Researcher: The target is the beta-barrel assembly-enhancing protease from Bacillota, with this sequence: MSFVEALERKLDQLMKEPDHPQTFNHIGVLLYQMKDLQAAAMYFQRAYQLNPLNEDVLYNYASLLYQQGEFQQAIPIYKAYLALNENDIEMIQKLGDCYYHLGEYESAGKMYEALQKYREENL

The starting binder is this nanobody, numbered sequentially along its chain: QVQLVESGGGLVQPGGSLRLSCAASGRIPSIDVINWVRQPPGKGLEWVSGILWFDDITVYADSVEGRFTIIRDNDKKMVYLQMTSLKTEDTAVYYCAKDNFFGPPGASGLDSEGQGTQVTVSS

Predicted structure:
């Protein structure tokens, strides 16, 4: 099945269920794979607005925002994700890197300390 | 924090069939692609096939088109590579790897936990 055919199926699903957060999320992923990052961000943002506690939406949206260099916007999304997945070392690193890119070094340092503590506890 | 473990390799005759398994030990974000890559003897990594985790969108290398099928089972957190009409040129160590796009992963993605599974096609 092509990306276009998959996208058409998801759009048909929205006609039946217009405010389904997972459908917006999956459209975002399809657009991301098709290299339309602006449209992908709009669909991830809508999915986030509809269900701001969906772990998969949080991961996808934060990852795209980070990829686009939108670090200020990414921070609250990473925080929401980490509230659900406290020990996800990849996401702790990404949140710290967001702070670092913004010059917020105290906050970045706190994230990097959390990484170090996790590593020490798992050696 | 997904761990991917390959299995199912073995020795088969030309024209034979084999199914490889990739077991995931964690949540796979829907933005991610699961790829099969292989390393023939004395050669570098060669991308084989990939599948989006949330949908049946599949992509194949020309060299395996029509002979290999990538399959997902999200409930069991499994991805399979069904190989048929095997050739001696298919002899390689096969790896599964998670990435944002179709193709070989970055070095850290390939080296995370899996050692690959050996497929040997020989008379």
């Amino acid at each position: 099945m092509s990306f276009v055919e998959a996208l058409e199926r998801k759009l048909d699903q929205l006609m039946k269920e217009p405010d389904h957060p997972q459908t917006f999320n999956h459209i975002g992923v399809l657009l991301y794979q098709m290299k339309d990052l602006q449209a992908a961000a709009m669909y991830f943002q809508r999915a986030y607005q509809l269900n701001p506690l969906n772990e998969d939406v949080l991961y996808n949206y934060a990852s795209l925002l980070y990829q686009q260099g939108e670090f200020q916007q990414a921070i609250p999304i990473y925080k929401a994700y980490l509230a659900l997945n406290e020990n996800d070392i990849e996401m702790i690193q990404k949140l710290g890197d967001c702070y670092y890119h913004l010059g917020e070094y105290e906050s970045a340092g706190k994230m990097y300390e959390a990484l170090q503590k996790y590593r020490e506890e798992n050696l | 924090q997904v761990q991917l473990v390959e299995s199912g390799g073995g020795l088969v005759q030309p024209g034979g069939s084999l199914r490889l398994s990739c077991a995931a030990s964690g949540r796979i974000p829907s933005i991610d692609v699961i790829n099969w890559v292989r390393q023939p003897p004395g050669k570098g990594l060669e991308w084989v096939s990939g599948i989006l985790w949330f949908d049946d969108i599949t992509v194949y290398a020309d060299s395996v088109e029509g002979r290999f099928t990538i399959i997902r089972d999200n409930d069991k957190k499994m991805v399979y590579l069904q190989m048929t009409s095997l050739k001696t040129e298919d002899t390689a160590v096969y790896y599964c790897a998670k990435d944002n796009f179709f193709g070989p992963p970055g070095a850290s993605g390939l080296d995370s936990e899996g050692q690959g599974t050996q497929v040997t096609v020989s008379s």

Modeller: All structures and binding effects here come from computed predictions, not measurements.

Researcher: If I introduce Ile31→Asn into the binder, does binding go down?

Modeller: Yes, predicted binding drops sharply. The binder's Ile31 nestles among target Val29, Tyr32, Phe44, Tyr59 and Asn60, whereas with Asn the nanobody has no reliable placement. A polar amide probably suits this largely hydrophobic pocket poorly. The starting design remains the template, the best so far and the base for the next swap.

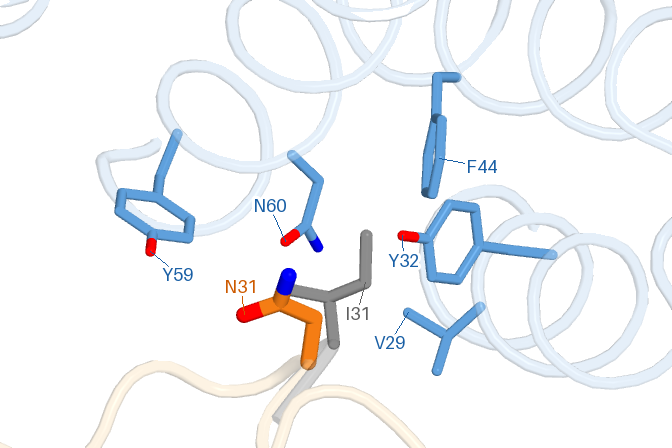
Ile31→Asn beside target Val29, Tyr32, Phe44, Tyr59 and Asn60, with the old side chain gray, the new one orange and target residues blue. The close-ups each come from a single predicted structure, whose polar contacts are dashed; the text goes by what most predictions agree on, which may be fewer bonds.

Researcher: Can you tell me whether Ser30→Val/Leu52→Val/Phe102→Leu damages the interface?

Modeller: Yes, binding likely suffers badly. In the template, Ser30 hydrogen-bonds to target Asp56 and Asn60, Leu52 rests against target Gln33, and Phe102 against target Phe3. Valine lacks serine's hydroxyl, and the other swaps shrink hydrophobic side chains. Any of these could matter, but the variant's position is too uncertain to say which.

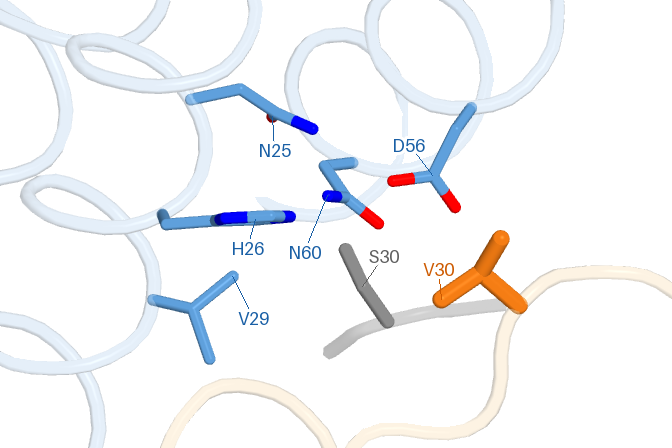
Ser30→Val near target Val29, Asp56 and Asn60, with the variant laid onto the template's pose.

Researcher: Does binding survive Val33→Leu/Phe101→Tyr/Phe102→Leu intact?

Modeller: Yes, it is predicted to stay about the same. Binder position 33 only grazes target Gln33 either way. Tyr101 settles against target Tyr32, where Phe101 made little contact, while Leu102 gives up the packing on target Phe3. Elsewhere, binder Leu52 gains target Val29, and binder Arg27 loses its salt bridge to target Asp56. Gains and losses may cancel, and the template stays.

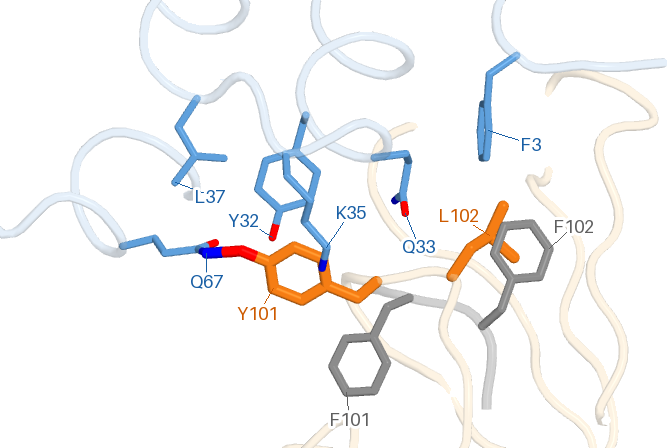
Phe101→Tyr/Phe102→Leu with target Phe3, Tyr32, Gln33 and Lys35.

Researcher: Which direction does binding move with Ser30→Gly/Asp55→Asn/Phe101→Glu?

Modeller: Steeply downward in the prediction, with no dependable pose. Binder Asp55 and Phe101 hardly reach the target in the template, so Ser30 is a natural suspect: glycine removes its hydrogen-bonding hydroxyl and loosens the backbone. The other swaps both alter charge, though, and this trial cannot separate the effects.

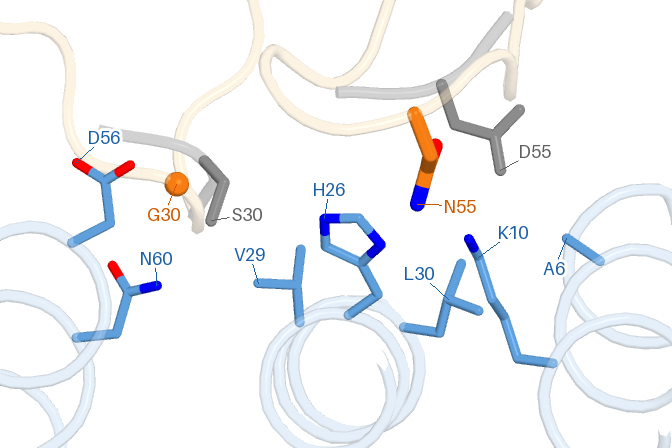
Ser30→Gly/Asp55→Asn with target Ala6, Lys10, Asp56 and Asn60.

Researcher: After Ile31→Trp/Ile57→Met/Asn100→Arg, is binding to the target going down?

Modeller: Yes, modelled binding falls a long way, and no convincing complex forms. Tryptophan may overfill the pocket that holds binder Ile31. Methionine puts a more flexible chain where Ile57 meets target Phe3 and Ala6, and arginine brings length and charge where Asn100 meets target Tyr32 and Gln33. No one swap can be blamed.

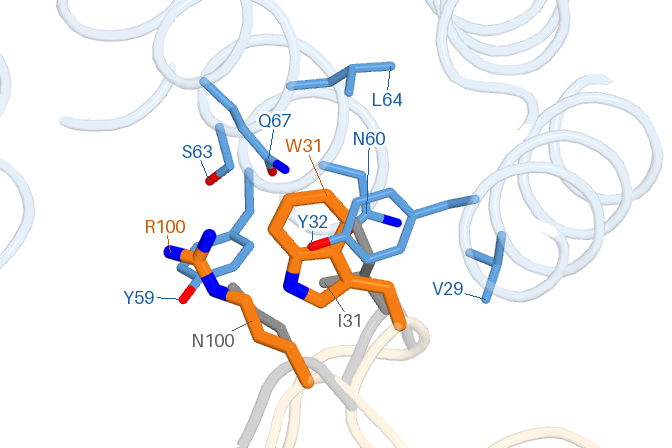
Ile31→Trp/Asn100→Arg with target Val29, Tyr32, Tyr59 and Asn60.

Researcher: If I introduce Asp32→Phe/Leu52→Asp/Asp55→Tyr, does binding drop?

Modeller: Yes, the predicted drop is large, and the binder's placement becomes unclear. The two original aspartates only skim the target, while Leu52 packs against target Gln33. A charge at that packing position could be costly, as could fitting two new aromatic rings at the rim.

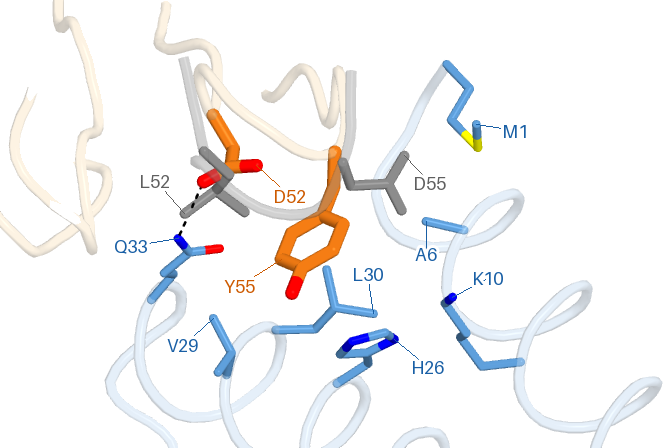
Leu52→Asp/Asp55→Tyr with target Met1, Ala6, Val29 and Gln33.

Researcher: Can you tell me whether Phe54→Lys alone harms the interface?

Modeller: Yes, binding likely suffers. The binder's Phe54 ring lies on a target helix, against His26, Val29 and Leu30, whereas lysine finds no lasting contact. New contacts appear elsewhere, from binder Ile31, Leu52 and Ile57 to target Gln33, Val29 and Leu30 respectively, but they do not compensate. This patch seems to prefer a nonpolar face to a flexible, charged chain.

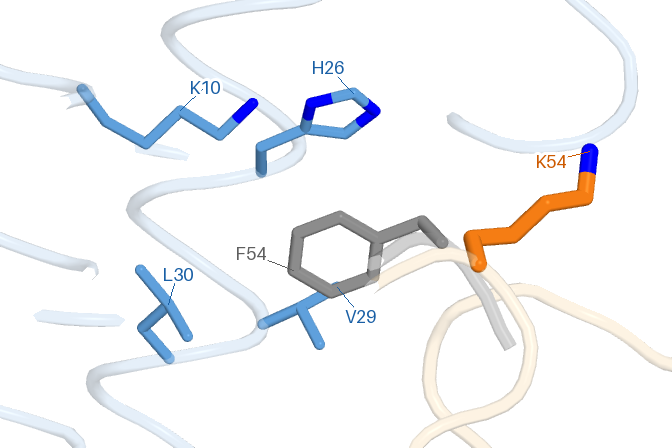
Phe54→Lys with target Lys10, His26, Val29 and Leu30.

Researcher: Does binding come through Ile31→Gln intact?

Modeller: No, it is predicted to weaken greatly, leaving no trustworthy pose. Glutamine is longer than asparagine but fails similarly to replace isoleucine among target Val29 and the neighbouring aromatic rings. That suggests the trouble is polarity or the loss of branched shape, more than reach.

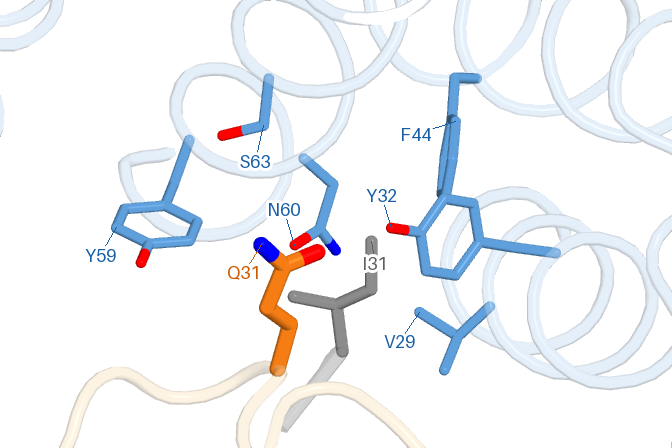
Ile31→Gln with target Val29, Tyr32, Phe44 and Tyr59.

Researcher: Which way does binding move with Phe101→Asn?

Modeller: Upward, in the prediction. Phe101 merely brushes target Gln33, while Asn101 hydrogen-bonds to target Lys35 in a loop. Binder Ile31 also gains a backbone hydrogen bond to target Gln33, and Leu52 gains packing on target Val29. A small hydrogen-bond acceptor seems more useful beside this lysine than an underused ring. This variant becomes the template.

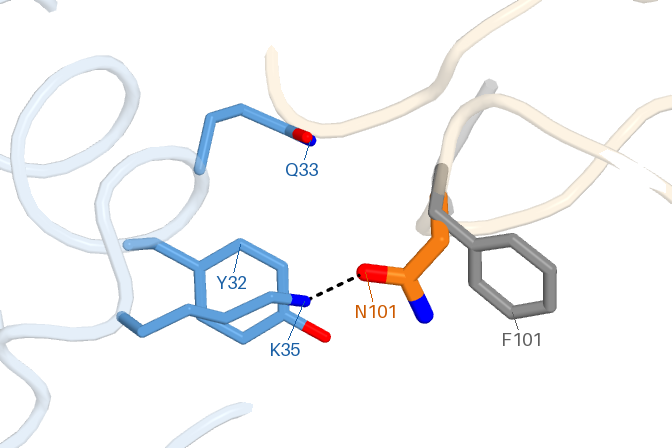
Phe101→Asn with target Tyr32, Gln33 and Lys35.

Researcher: After Asn100→Thr, does binding to the target go down?

Modeller: No, predicted binding stays roughly level. Threonine keeps asparagine's packing on target Tyr32 and backbone hydrogen bond to target Gln33, and adds a hydrogen bond to that tyrosine. Binder Lys98 gains a salt bridge to target Glu90, while Ile31 loses its backbone bond. Another compact polar residue appears acceptable here, but the template keeps Asn100.

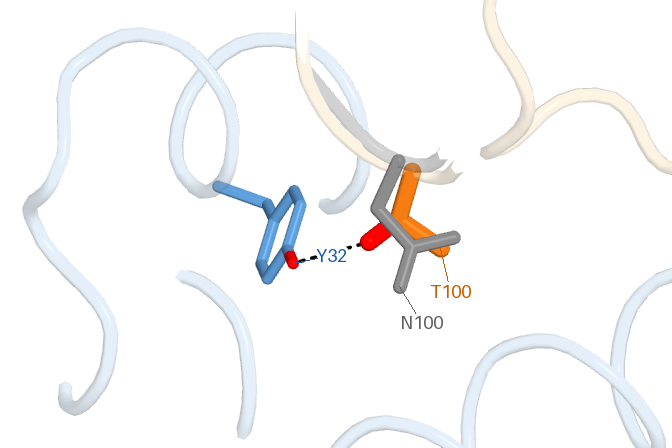
Asn100→Thr with target Tyr32.

Researcher: So if I introduce Asn100→Ser/Phe102→Gly/Pro105→Ala, does binding go down?

Modeller: Yes, it is expected to drop. Ser100 loses the hold on target Tyr32 and Gln33, Gly102 loses target Phe3, and binder Asn101 no longer bonds to target Lys35, although Leu52 picks up Phe3. Binder position 105 makes no stable contact either way. Smaller side chains and a floppier loop may both contribute.

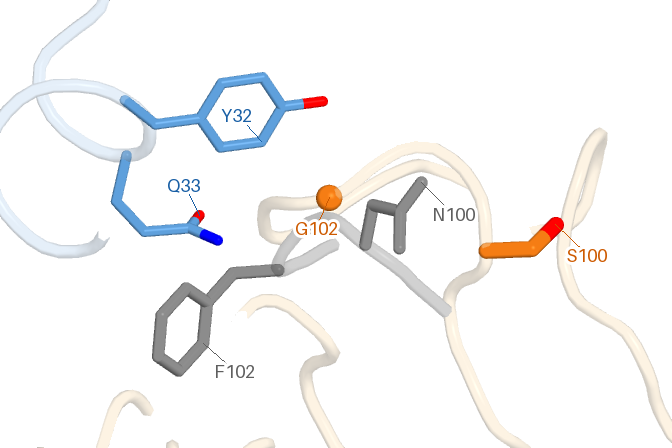
Asn100→Ser/Phe102→Gly near target Tyr32 and Gln33, with the old binder laid onto the new pose.

Researcher: Would you say Arg27→Asp/Ile57→Tyr/Asn101→Asp damages the interface?

Modeller: Yes, binding likely suffers severely. Binder Arg27 forms salt bridges with target Glu55 and Asp56; aspartate loses both and may be repelled. Tyr57 spreads from target Phe3 onto Met1 and Ser2, and Asp101 turns the hydrogen bond with target Lys35 into a salt bridge. Binder Asn100 also gains a hydrogen bond, but Phe102's packing and Ile31's backbone bond disappear. The charge reversal is a plausible cause, though it is not tested alone.

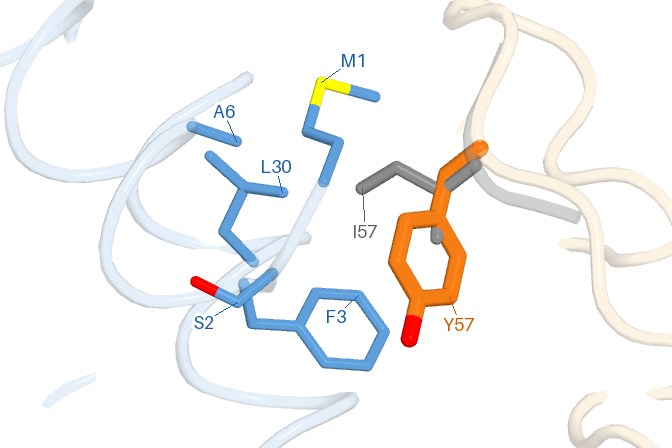
Ile57→Tyr with target Met1, Ser2 and Phe3.

Researcher: With Asn101 in the template, does binding survive Ile31→Asn?

Modeller: No, predicted binding again weakens drastically. Isoleucine's packing in the pocket around target Val29, Tyr32 and Tyr59 gives way to a complex with no clear arrangement. The added bond to target Lys35 apparently cannot make up for losing this hydrophobic anchor.

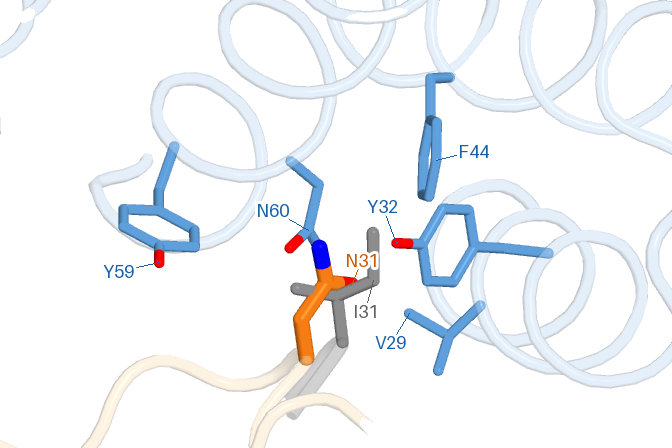
Ile31→Asn with target Val29, Tyr32, Phe44, Tyr59 and Asn60.

Researcher: Which direction does binding take with Ile57→Val?

Modeller: Neither; the prediction is essentially flat. Both side chains sit against target Phe3. Valine is also branched and hydrophobic, and isoleucine's extra carbon seems unnecessary for this contact. The template retains Ile57.

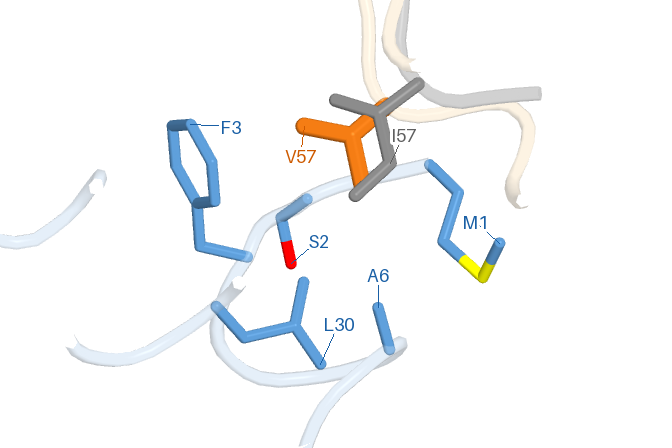
Ile57→Val with target Phe3, Ala6 and Leu30.

Researcher: After Phe54→Trp/Ile57→Phe/Lys98→Pro, is binding going down?

Modeller: Yes, computed binding falls heavily, and the nanobody cannot be placed with confidence. Larger rings may crowd the places where Phe54 meets target His26, Val29 and Leu30 and Ile57 meets target Phe3. Binder Lys98 has only marginal contact, but proline could distort the backbone leading into the loop that carries Asn100 and Asn101.

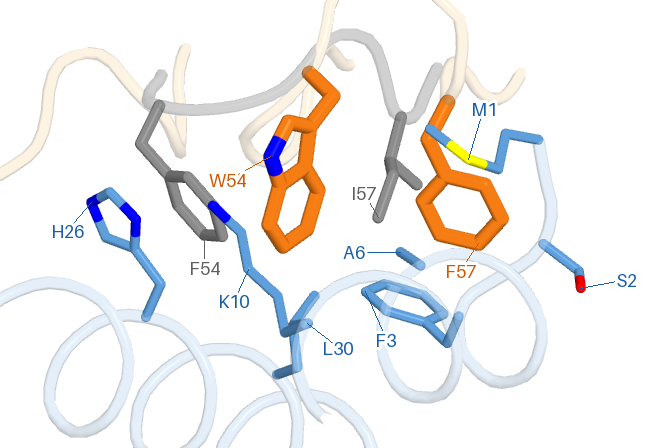
Phe54→Trp/Ile57→Phe near target Phe3, His26 and Leu30, with the variant laid onto the template's pose.

Researcher: If I introduce Pro29→Ala/Asp32→His/Asp55→Glu, does binding fall?

Modeller: No, it is predicted to rise. Ala29 keeps proline's contact with target Tyr59. Binder Asp32 scarcely reaches that tyrosine, whereas His32 both packs against it and hydrogen-bonds to it, as a polar ring can. The binder's longer Glu55 now leans on target Met1. Binder Lys98 gains a salt bridge to target Glu90, while Ile31 loses target Phe44. No swap can take sole credit, and all three enter the template.

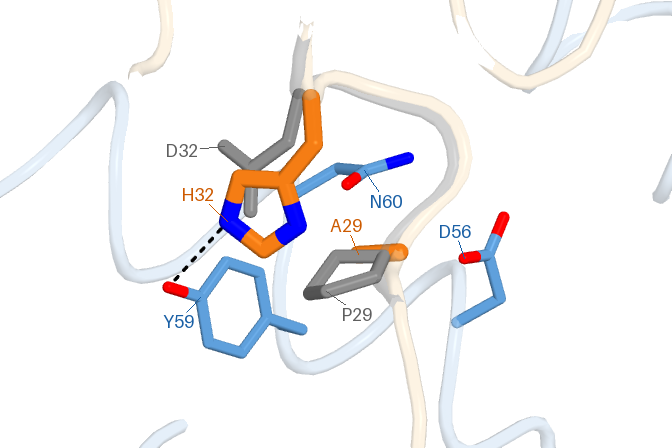
Pro29→Ala/Asp32→His with target Asp56, Tyr59 and Asn60.

Researcher: Can you tell me whether Phe54→Tyr/Asn100→Met/Phe102→Tyr hurts the interface?

Modeller: Yes, binding likely suffers greatly. The tyrosines add hydroxyls to rings that lie against target His26, Val29, Leu30 and Phe3, and methionine replaces a compact amide beside target Tyr32. Burying unpaired hydroxyls can be costly, but without a credible pose the contacts cannot explain the loss.

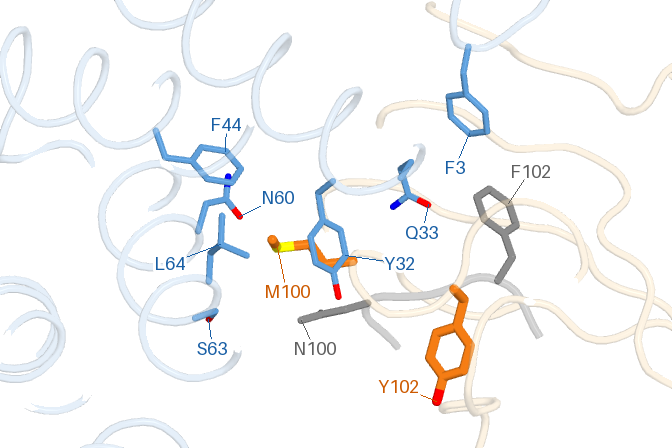
Asn100→Met/Phe102→Tyr with target Phe3, Tyr32 and Gln33.

Researcher: Does binding survive Ile31→Tyr/Asn100→Gln/Asn101→Ser intact?

Modeller: No, modelled binding weakens. Tyr31 keeps target Tyr32 and Asn60 and reaches Ser63, but gives up Val29 and Tyr59. Gln100 preserves asparagine's contacts and adds a hydrogen bond to target Tyr32, while the shorter Ser101 loses the bond to target Lys35. The losses probably outweigh the gains, and the template stays.

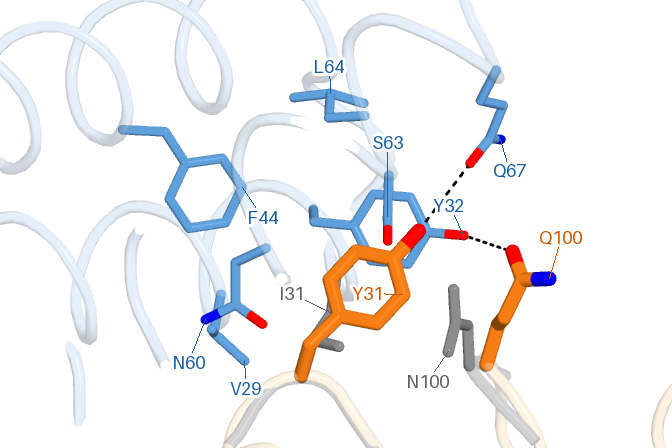
Ile31→Tyr/Asn100→Gln with target Val29, Tyr32, Asn60 and Ser63.

Researcher: Which design is best overall?

Modeller: The one carrying Pro29→Ala/Asp32→His/Asp55→Glu/Phe101→Asn. It is predicted to bind far better than the start, with a confidently modelled interface. Its sequence is: QVQLVESGGGLVQPGGSLRLSCAASGRIASIHVINWVRQPPGKGLEWVSGILWFEDITVYADSVEGRFTIIRDNDKKMVYLQMTSLKTEDTAVYYCAKDNNFGPPGASGLDSEGQGTQVTVSS

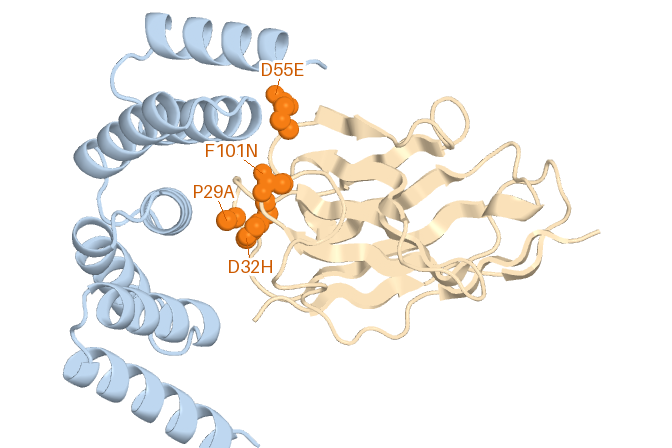
The whole final complex, with the target pale blue, the binder pale orange and side chains that differ from the start as orange spheres.

Researcher: What does this target want from a binder?

Modeller: The predictions favor a hydrophobic centre: binder Ile31 among target Val29, Tyr32, Tyr59 and Asn60, and binder Phe54 against target His26, Val29 and Leu30. Binder Leu52 adds packing on target Val29 and Gln33. Target Phe3 is covered by binder Phe102 and by position 57, where isoleucine or valine serves.

Around that centre, they favor matched polar partners. The clearest is binder Asn101 for target Lys35. The others are changed only in combination, so they are less certain: a positive Arg27 for target Glu55, Ser30's hydroxyl for target Asp56 and Asn60, His32's polar ring for target Tyr59, and a positive Lys98 for target Glu90.

They disfavor polar amides at binder position 31 and lysine at 54. More tentatively, they argue against bulky rings at 31, acids at 27 or 52, removing the hydroxyl at 30, and trimming 100 and 102 together.